# Reading a Helical Binder Against an Oxidoreductase Gamma Subunit

This target site poses a mixed chemical problem. Greasy and aromatic side chains offer a surface that wants to be covered, but a lysine sits among them and a polar stretch runs along one edge. A binder has to bury the first, answer the charge of the second and stay on good terms with the third.

The target is the flavodoxin/ferredoxin oxidoreductase subunit gamma, possibly one domain of it: MLNEIICAGFGGQGVLTAGKIIMYVAYKAEKKITWFPSYGNEMRGGSANCNVVVSDEKIANPCVKNPDILLGMNSVSVDKYESLMKKNGYMFVNESLVSKDRKYREDINVIRVPVTEIAQNLGNEKAANICMLGAMVKNLDLFTKEEFENGMCEYFENQGKGKFNSKNVEAFEAGYDYE

The binder is a small helical protein, and the starting design is: NKLKREIALKKDPDAKEMLDEVKSLIKLAKEGKKEEAAKKAKKIVKDFLREKKGVTDEEIVEDLADGFAVLVTMAERGEEAMEDLAVFISEKYN

Predicted structure:
């Protein structure tokens, strides 16, 4: 099993944290993993993305050029990476920040979730990234809900942030349960 | 890839020193003191980024330090990724 993942957005949208959580959960599942940040131009508009590779076998190239999975947190990221995605890949789009009228490739699976709005309605705007992870887990069979929740909570506990885990789980489940 | 990483880090003694200090914390993670190891790793990496690499964007400082913090909790299985991340920082900010 090989999954090449790009998490992409603006700085401050937690896309690098989303990738670190995926990496930690995959590590707990005894997978081979890489995590590789990429920051945009250091000038204005600071884009951020990371590459996460999850594999049952040794990873020869940690750089992701044609992702199987994209977490696209804004329109710039979706515009940049849509054409690069593998056929039959999964694109998770933050509908709060990408036009509802945008048309997408017919050969990929597009999952639209207004994760910024959902996180705001929970009083936890900073957790839109975690909400998107919920949508990802729901729509893929890469991890079970329980496996991902447990690994995510442990990630934050190991970082001394376990006290936020009830809110983290709330945000995750709102994305997971989103219709 | 291991040889490539070794060559790159020899050219940046500050990055090599930071990496060795973070790696020394793996023993704490193996003893079950994962939060302590992660906190210490964050401090080492933040100081390195601010003082040796002149990184002023605190969101970047926090994100990269957190990268090492999570990797150290993976003990030996995190070492190769820590090396890759250290090389990335060395090339990006020097």
């Amino acid at each position: 099993m090989l999954n090449e993942i790009i998490c992409a957005g603006f700085g401050g949208q937690g896309v690098l944290t989303a990738g670190k959580i995926i990496m930690y959960v995959a590590y707990k599942a005894e997978k081979k993993i890489t995590w590789f940040p990429s920051y945009g131009n250091e000038m204005r508009g600071g884009s951020a993305n990371c590459n996460v590779v999850v594999s049952d076998e040794k990873i020869a190239n940690p750089c992701v050029k044609n992702p199987d999975i994209l977490l696209g947190m804004n329109s710039v990221s979706v515009d940049k990476y849509e054409s690069l995605m593998k056929k039959n890949g999964y694109m998770f789009v933050n509908e709060s920040l990408v036009s509802k009228d945008r048309k997408y490739r017919e050969d990929i699976n597009v999952i639209r979730v207004p994760v910024t709005e959902i996180a705001q309605n929970l009083g936890n705007e900073k957790a839109a990234n975690i909400c998107m992870l919920g949508a990802m887990v729901k729509n893929l069979d890469l991890f079970t809900k329980e496996e991902f929740e447990n690994g995510m909570c442990e990630y934050f506990e190991n970082q001394g942030k376990g006290k936020f885990n009830s809110k983290n789980v709330e945000a995750f489940e709102a994305g997971y349960d989103y219709e | 890839n291991k040889l490539k990483r070794e060559i790159a880090l020899k050219k940046d003694p500050d990055a090599k020193e930071m990496l060795d200090e973070v790696k020394s914390l793996i023993k704490l993670a193996k003893e079950g003191k994962k939060e302590e190891a992660a906190k210490k790793a964050k401090k080492i990496v933040k100081d390195f980024l601010r003082e040796k690499k002149g990184v002023t964007d605190e969101e970047i400082v926090e994100d990269l330090a957190d990268g090492f913090a999570v990797l150290v909790t993976m003990a030996e299985r995190g070492e190769e990724a820590m090396e890759d991340l250290a090389v990335f920082i060395s090339e990006k900010y020097n």

In the starting model, the binder's helix 4 does most of the work. Its V70, L71 and M74 cover the target's M23, Y24 and Y27, while its D63 and D66 sit by the target's K20. Helix 5 brings L85 and F88 to the target's W35 and P37, and R77 to Y27. Helix 3 places K34 and E35 beside the target's N158 and G160.

A structure prediction model, not a laboratory, supplies every pose and every outcome here, so whether any of these proteins really binds is unknown. Each round tests one swap, or a few together, against the parent, which is the best design so far. Try guessing each answer before reading on.

## M to V at position 74

Is the binder a worse binder after M to V at position 74 than the parent is?

Yes, it is predicted to bind worse, so the starting design remains the parent. M74, on helix 4, lies against the target's M23, Y24 and Y27. V74 has no reliably predicted placement there. Valine is shorter than methionine, so it probably covers less of this greasy patch.

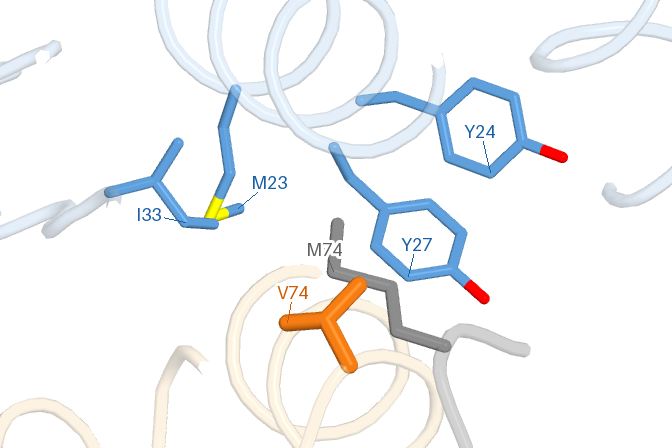
M to V at position 74, with the old side chain in gray, the new one in orange and the target's M23, Y24, Y27 and I33 in blue. In every panel, a dashed line is a polar contact in that particular model; the description keeps to bonds found in a majority of the models.

## A to G at position 75

Does A to G at position 75 weaken the interaction between the binder and the target?

No, the modelled interaction tightens, and G75 is carried forward in the new parent. This residue sits in the loop between helices 4 and 5 and has no lasting contact with the target before or after the swap. The contacts therefore don't explain the gain.

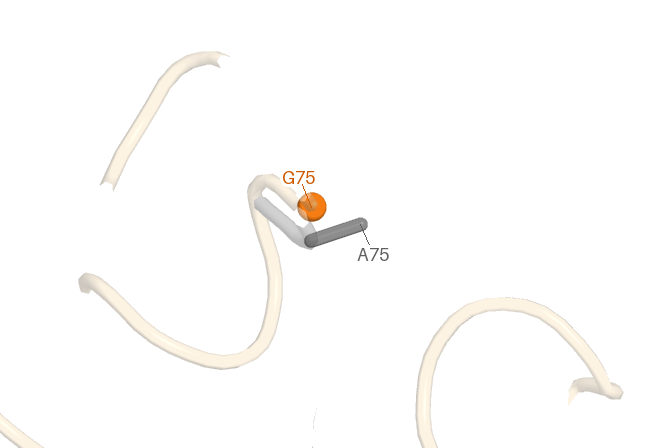
A to G at position 75, where no target residue is close enough to be drawn.

## I to F at position 60, L to I at position 85

Could you be kind and say whether the binder attaches to the target better than before with both swaps in place?

No, it is predicted to attach far less well, and the parent stays. On helix 4, I60 touches the target's Y39, whereas F60 turns up against P37. On helix 5, L85 covers W35 and P37, whereas I85 meets F36 instead. V70 also gains contact with M23. All the side chains involved are greasy, so the loss may come from their changed shapes, but the round can't say which swap matters more.

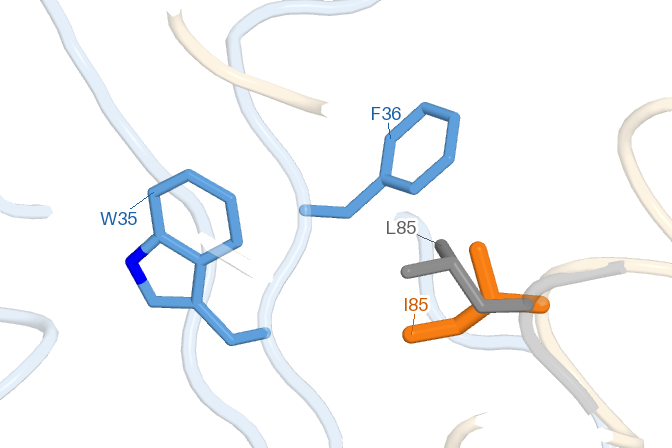
L to I at position 85, with the old binder laid onto the new pose and the target's W35 and F36 drawn.

## R to I at position 77

Could you describe how this variant fares against the target compared with the parent?

It fares much worse, according to the prediction, and is dropped. In the parent, R77 on helix 5 hydrogen-bonds to the backbone of the target's Y27 and K31 and also lies along Y27. I77 keeps only the contact with Y27. M74 picks up I33, which evidently doesn't compensate. Isoleucine's side chain cannot hydrogen-bond, and that is the likely cost.

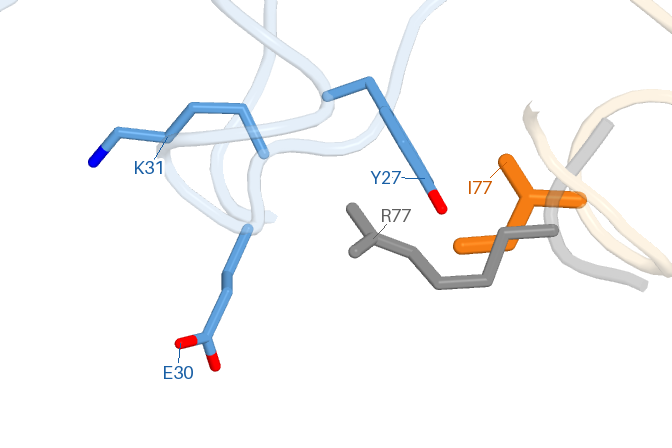
R to I at position 77, with the target's Y27, E30 and K31 drawn.

## E to Q at position 35, I to L at position 60, L to Y at position 64

State how these three swaps together alter the interaction between the binder and the target.

The interaction is diminished in the model, so the parent is unchanged. The contacts alone would suggest otherwise. Q35 on helix 3 keeps G160, adds N158 and hydrogen-bonds to the backbone of E157. L60 still meets Y39, Y64 still meets P37, and the binder's D63 gains a hydrogen bond to Y39. The one listed loss is E59's hydrogen bond to the backbone of G12. The contacts don't settle why the trio falls short, or which member is to blame.

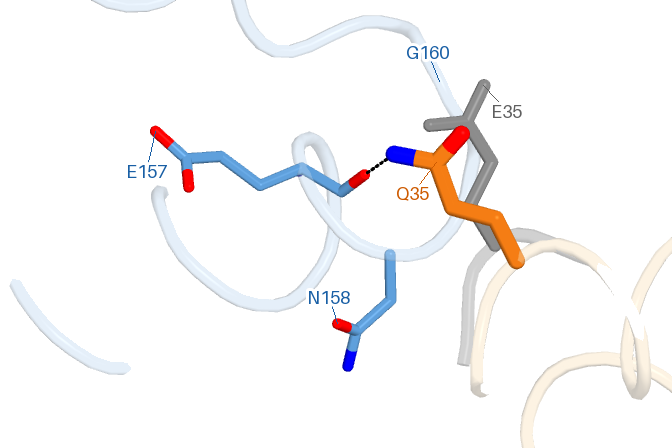
E to Q at position 35, with the target's E157, N158 and G160 drawn.

## K to T at position 34

Is K to T at position 34 likely to hurt the interaction with the target?

Yes, it is expected to hurt it, and K34 stays. On helix 3, the lysine lies against the target's N158, while T34 hydrogen-bonds to that same residue. M74 again gains I33. A new hydrogen bond is not automatically a profit: threonine is shorter and uncharged, and losing lysine's reach or charge may outweigh it.

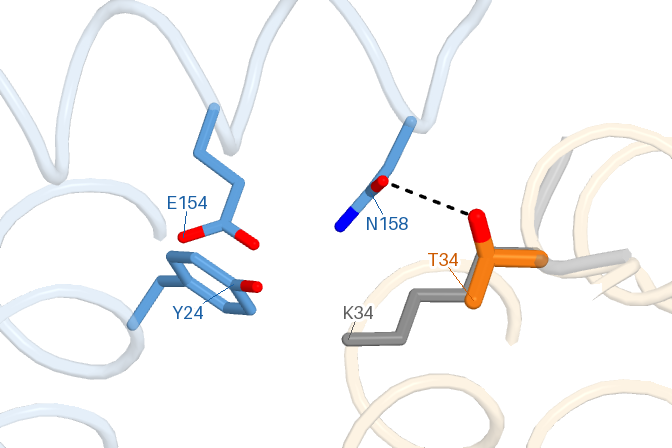
K to T at position 34, with the target's Y24, E154 and N158 drawn.

## L to Y at position 71, R to I at position 77

Is the binder a worse binder with this pair of swaps than the parent is?

Yes, by a wide margin in the prediction, and the parent holds. Y71 on helix 4 looks busy: it keeps the target's M23, adds W35 and hydrogen-bonds to W35's backbone. I77, however, again lacks arginine's hydrogen bonds to the backbone of Y27 and K31. That swap alone is also predicted to be far worse in this same parent, so it probably accounts for much of the loss. What Y71 does by itself remains unknown.

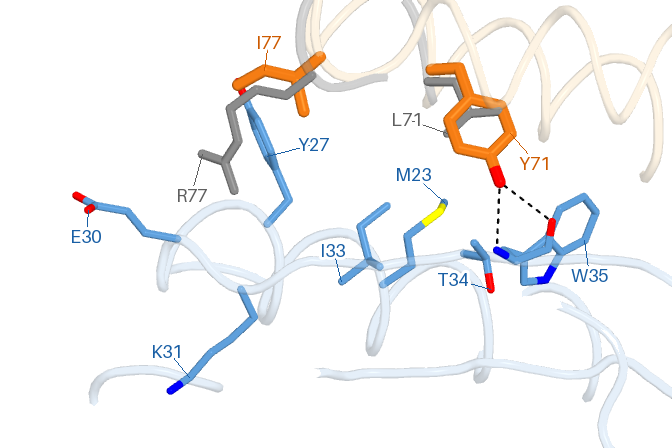
L to Y at position 71 and R to I at position 77, with the target's M23, Y27, E30, K31, I33, T34 and W35 drawn.

## A to G at position 69, A to M at position 81, F to E at position 88

Do these three swaps weaken the interaction between the binder and the target?

No, the interaction is predicted to tighten, and all three enter the new parent. On helix 4, G69 makes a hydrogen bond from its backbone to the target's Q159, where A69 has only a faint contact. On helix 5, M81 reaches M23 and T34, where A81 just grazes I33. E88 keeps F36 but gives up P37. Elsewhere, K42 hydrogen-bonds to Q159 and L64 meets Y39, while R77 loses its hydrogen bond to Y27's backbone. Methionine's extra length plausibly helps, but the credit can't be divided.

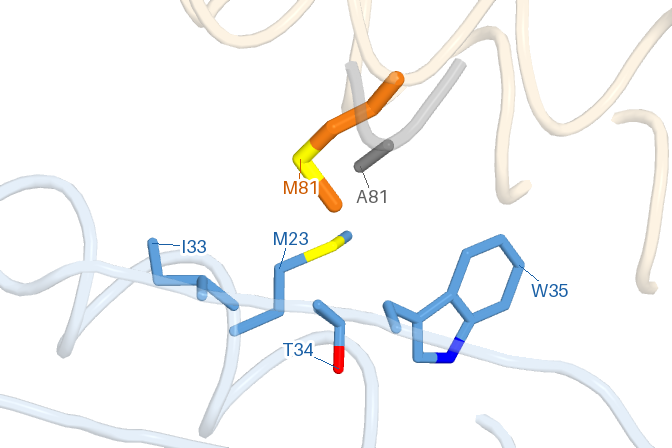
A to M at position 81, with the target's M23, I33, T34 and W35 drawn.

## D to F at position 66

Could you say whether the binder attaches to the target better than before with F at position 66?

No, it attaches far less well in the prediction, and the parent stands. D66 on helix 4 sits against the target's K20, and F66 has no dependable placement. Phenylalanine has no negative charge to offer a lysine, which probably explains the loss.

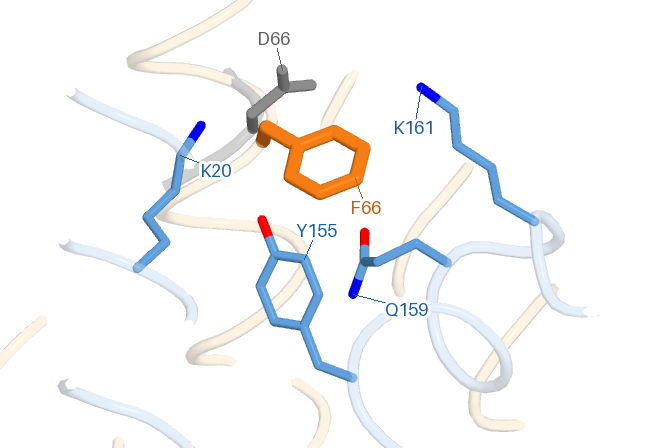
D to F at position 66, with the target's K20, Y155, Q159 and K161 drawn.

## K to I at position 34, D to I at position 63

How does this double variant fare against the target compared with the parent?

Much worse, by the model's reckoning, so neither swap is kept. In the current parent, K34 forms a salt bridge with the target's E154, and D63 forms one with K20. I34 keeps only N158. I63 touches L16 and M43, and D66 and V70 both lose their contact with K20. Losing two charge pairs is a likely cause, though the swaps aren't separated.

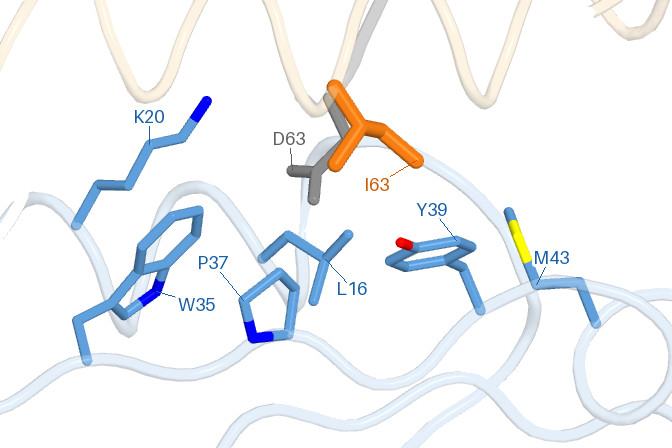
D to I at position 63, with the target's L16, K20, W35, P37, Y39 and M43 drawn.

## V to R at position 70, M to S at position 81, L to Y at position 85

State how this trio alters the interaction between the binder and the target.

It is greatly diminished, as predicted, and the parent carries on. V70 sits among the target's K20, M23, Y24 and Y155, M81 meets M23 and T34, and L85 meets P37. None of the three replacements has a trustworthy position. R70 would bring positive charge towards K20, a plausible source of trouble, but the round doesn't isolate it.

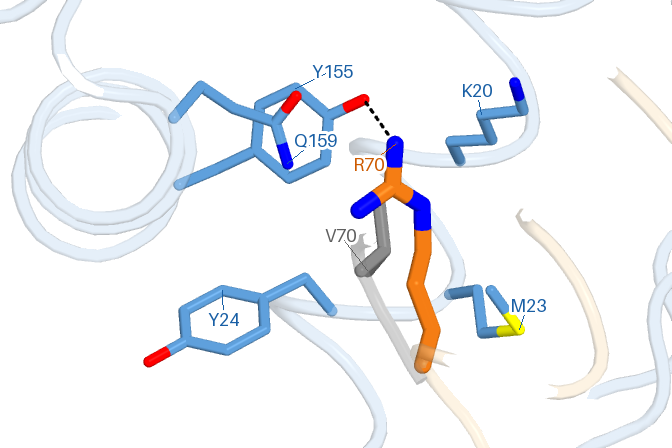
V to R at position 70, with the target's K20, M23, Y24, Y155 and Q159 drawn.

## T to S at position 73

Is T to S at position 73 likely to hurt the interaction with the target?

Yes, it is computed to hurt it badly, and T73 stays. The helix 4 threonine rests against the target's N158, while S73 makes only faint contact with N158, Y24 and Y27. G69's backbone hydrogen bond to Q159 disappears too. E59 gains contacts with G11 and G12, and D63 gains a backbone hydrogen bond to K20, yet the balance is still poor. Serine lacks threonine's methyl group, so it probably fills the spot less well.

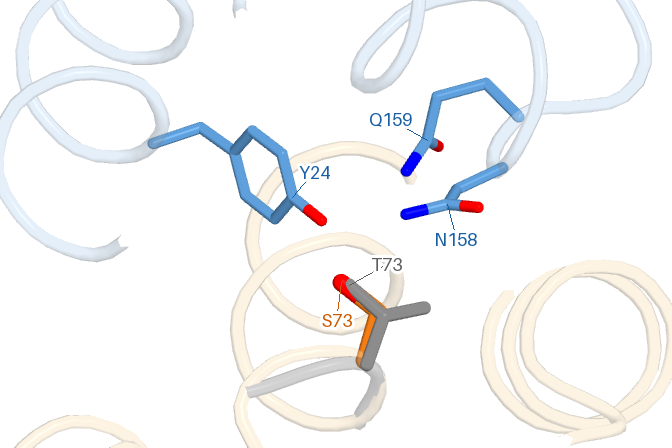
T to S at position 73, with the target's Y24, N158 and Q159 drawn.

## E to P at position 35, I to L at position 60

Is the binder a worse binder after these two swaps than the parent is?

No, it is predicted to bind better, and both swaps go into the new parent. P35 on helix 3 keeps G160 and adds N158. L60 on helix 4 meets Y39, where I60 in this parent meets M43. Nearby, D63 hydrogen-bonds to the backbone of S38, and E88 both touches and hydrogen-bonds to Y39. The fuller contact around Y39 may contribute, but the two swaps share the credit.

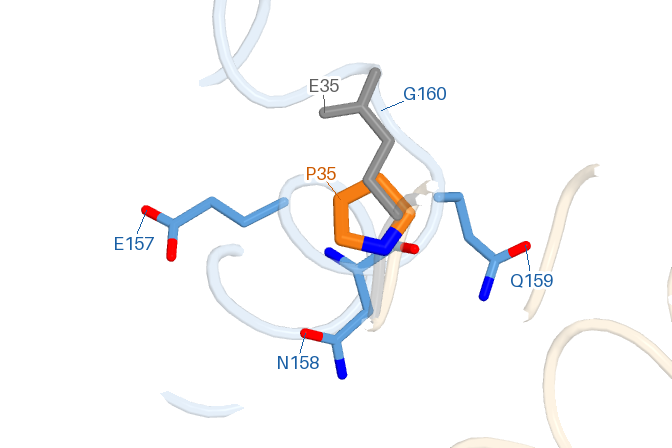
E to P at position 35, with the target's E157, N158, Q159 and G160 drawn.

## E to K at position 59, D to L at position 63, R to G at position 77

Do these swaps weaken the interaction between the binder and the target?

Yes, the model has it far weaker, and the parent is retained. E59 lies against the target's L16. D63 touches L16 and W35, pairs with K20 and hydrogen-bonds to the backbone of S38. R77 covers Y27. All three replacements lose a confident placement. Leucine cannot pair with K20's charge, which is one probable cost among several.

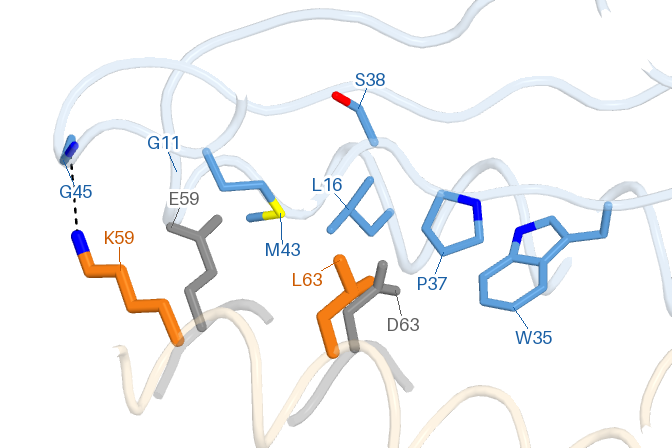
D to L at position 63 and E to K at position 59, with the target's G11, L16, W35, P37, S38, M43 and G45 drawn.

## D to F at position 57, L to S at position 60

Could you say whether the binder attaches to the target better than before with this pair?

No, it is expected to attach far less well, so the parent survives. D57, in a loop, only brushes the target's G40, while L60 rests on Y39. Neither F57 nor S60 settles into a reliable pose. Serine is small and polar, so it probably makes a poor partner for Y39's ring, though F57 may share the blame.

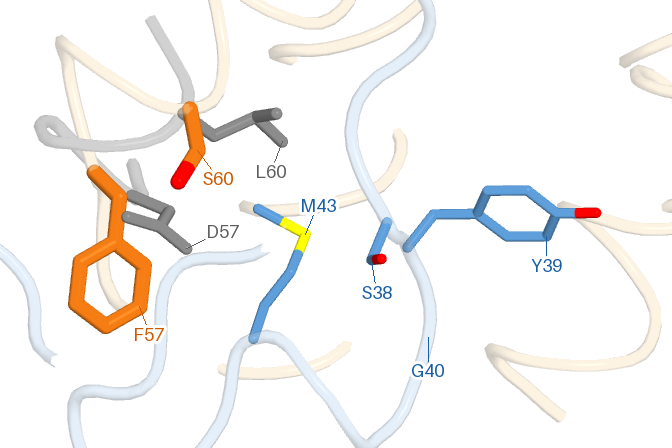
L to S at position 60 and D to F at position 57, with the target's S38, Y39, G40 and M43 drawn.

## The design that leads

The best design overall is the parent made by E to P at position 35 and I to L at position 60. It also carries G69, G75, M81 and E88, and it is predicted to be far better than the starting design: NKLKREIALKKDPDAKEMLDEVKSLIKLAKEGKKPEAAKKAKKIVKDFLREKKGVTDEELVEDLADGFGVLVTMGERGEEMMEDLAVEISEKYN

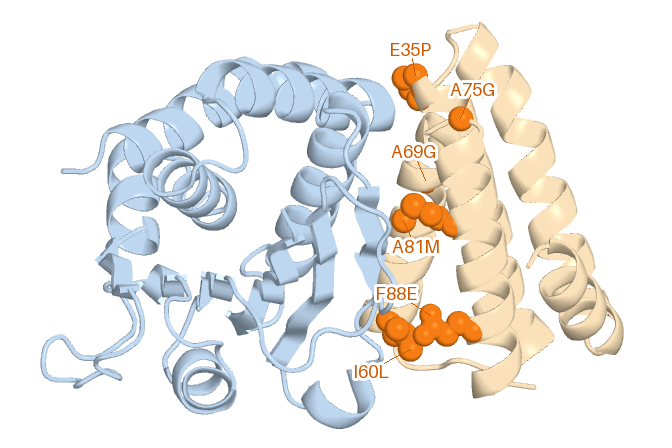
The whole final complex, with the target in pale blue, the binder in pale orange and the side chains that differ from the start as orange spheres.

## What this target wants from a binder

The predictions favor a greasy helix 4 face with an acidic edge. M74 beats valine against the target's Y24 and Y27, and T73 beats serine beside N158. V70 and L71 cover M23, although their replacements were only tried alongside other swaps.

Near the target's K20, keep the acids. Replacing D66 alone is predicted to be very costly, and both rounds that replace D63 with a greasy residue do badly, though always in company.

Around Y39 and P37, leucines at 60, 64 and 85 are the choice that lasts. Phenylalanine or serine at 60, tyrosine at 64, and isoleucine or tyrosine at 85 all appear only in losing combinations, so the case against each is suggestive.

On the flanks, K34 is favored over threonine, and R77 over isoleucine, even though the final model shows R77 only lying against Y27, without its earlier hydrogen bonds. P35, G69, M81 and E88 arrive in winning groups and deserve shared credit. G75 wins alone, with no contact to explain it.

Above all, avoid trading charge for grease beside K20, avoid shortening side chains that already fill their place, and don't count a new hydrogen bond as a gain until the whole interface has been weighed.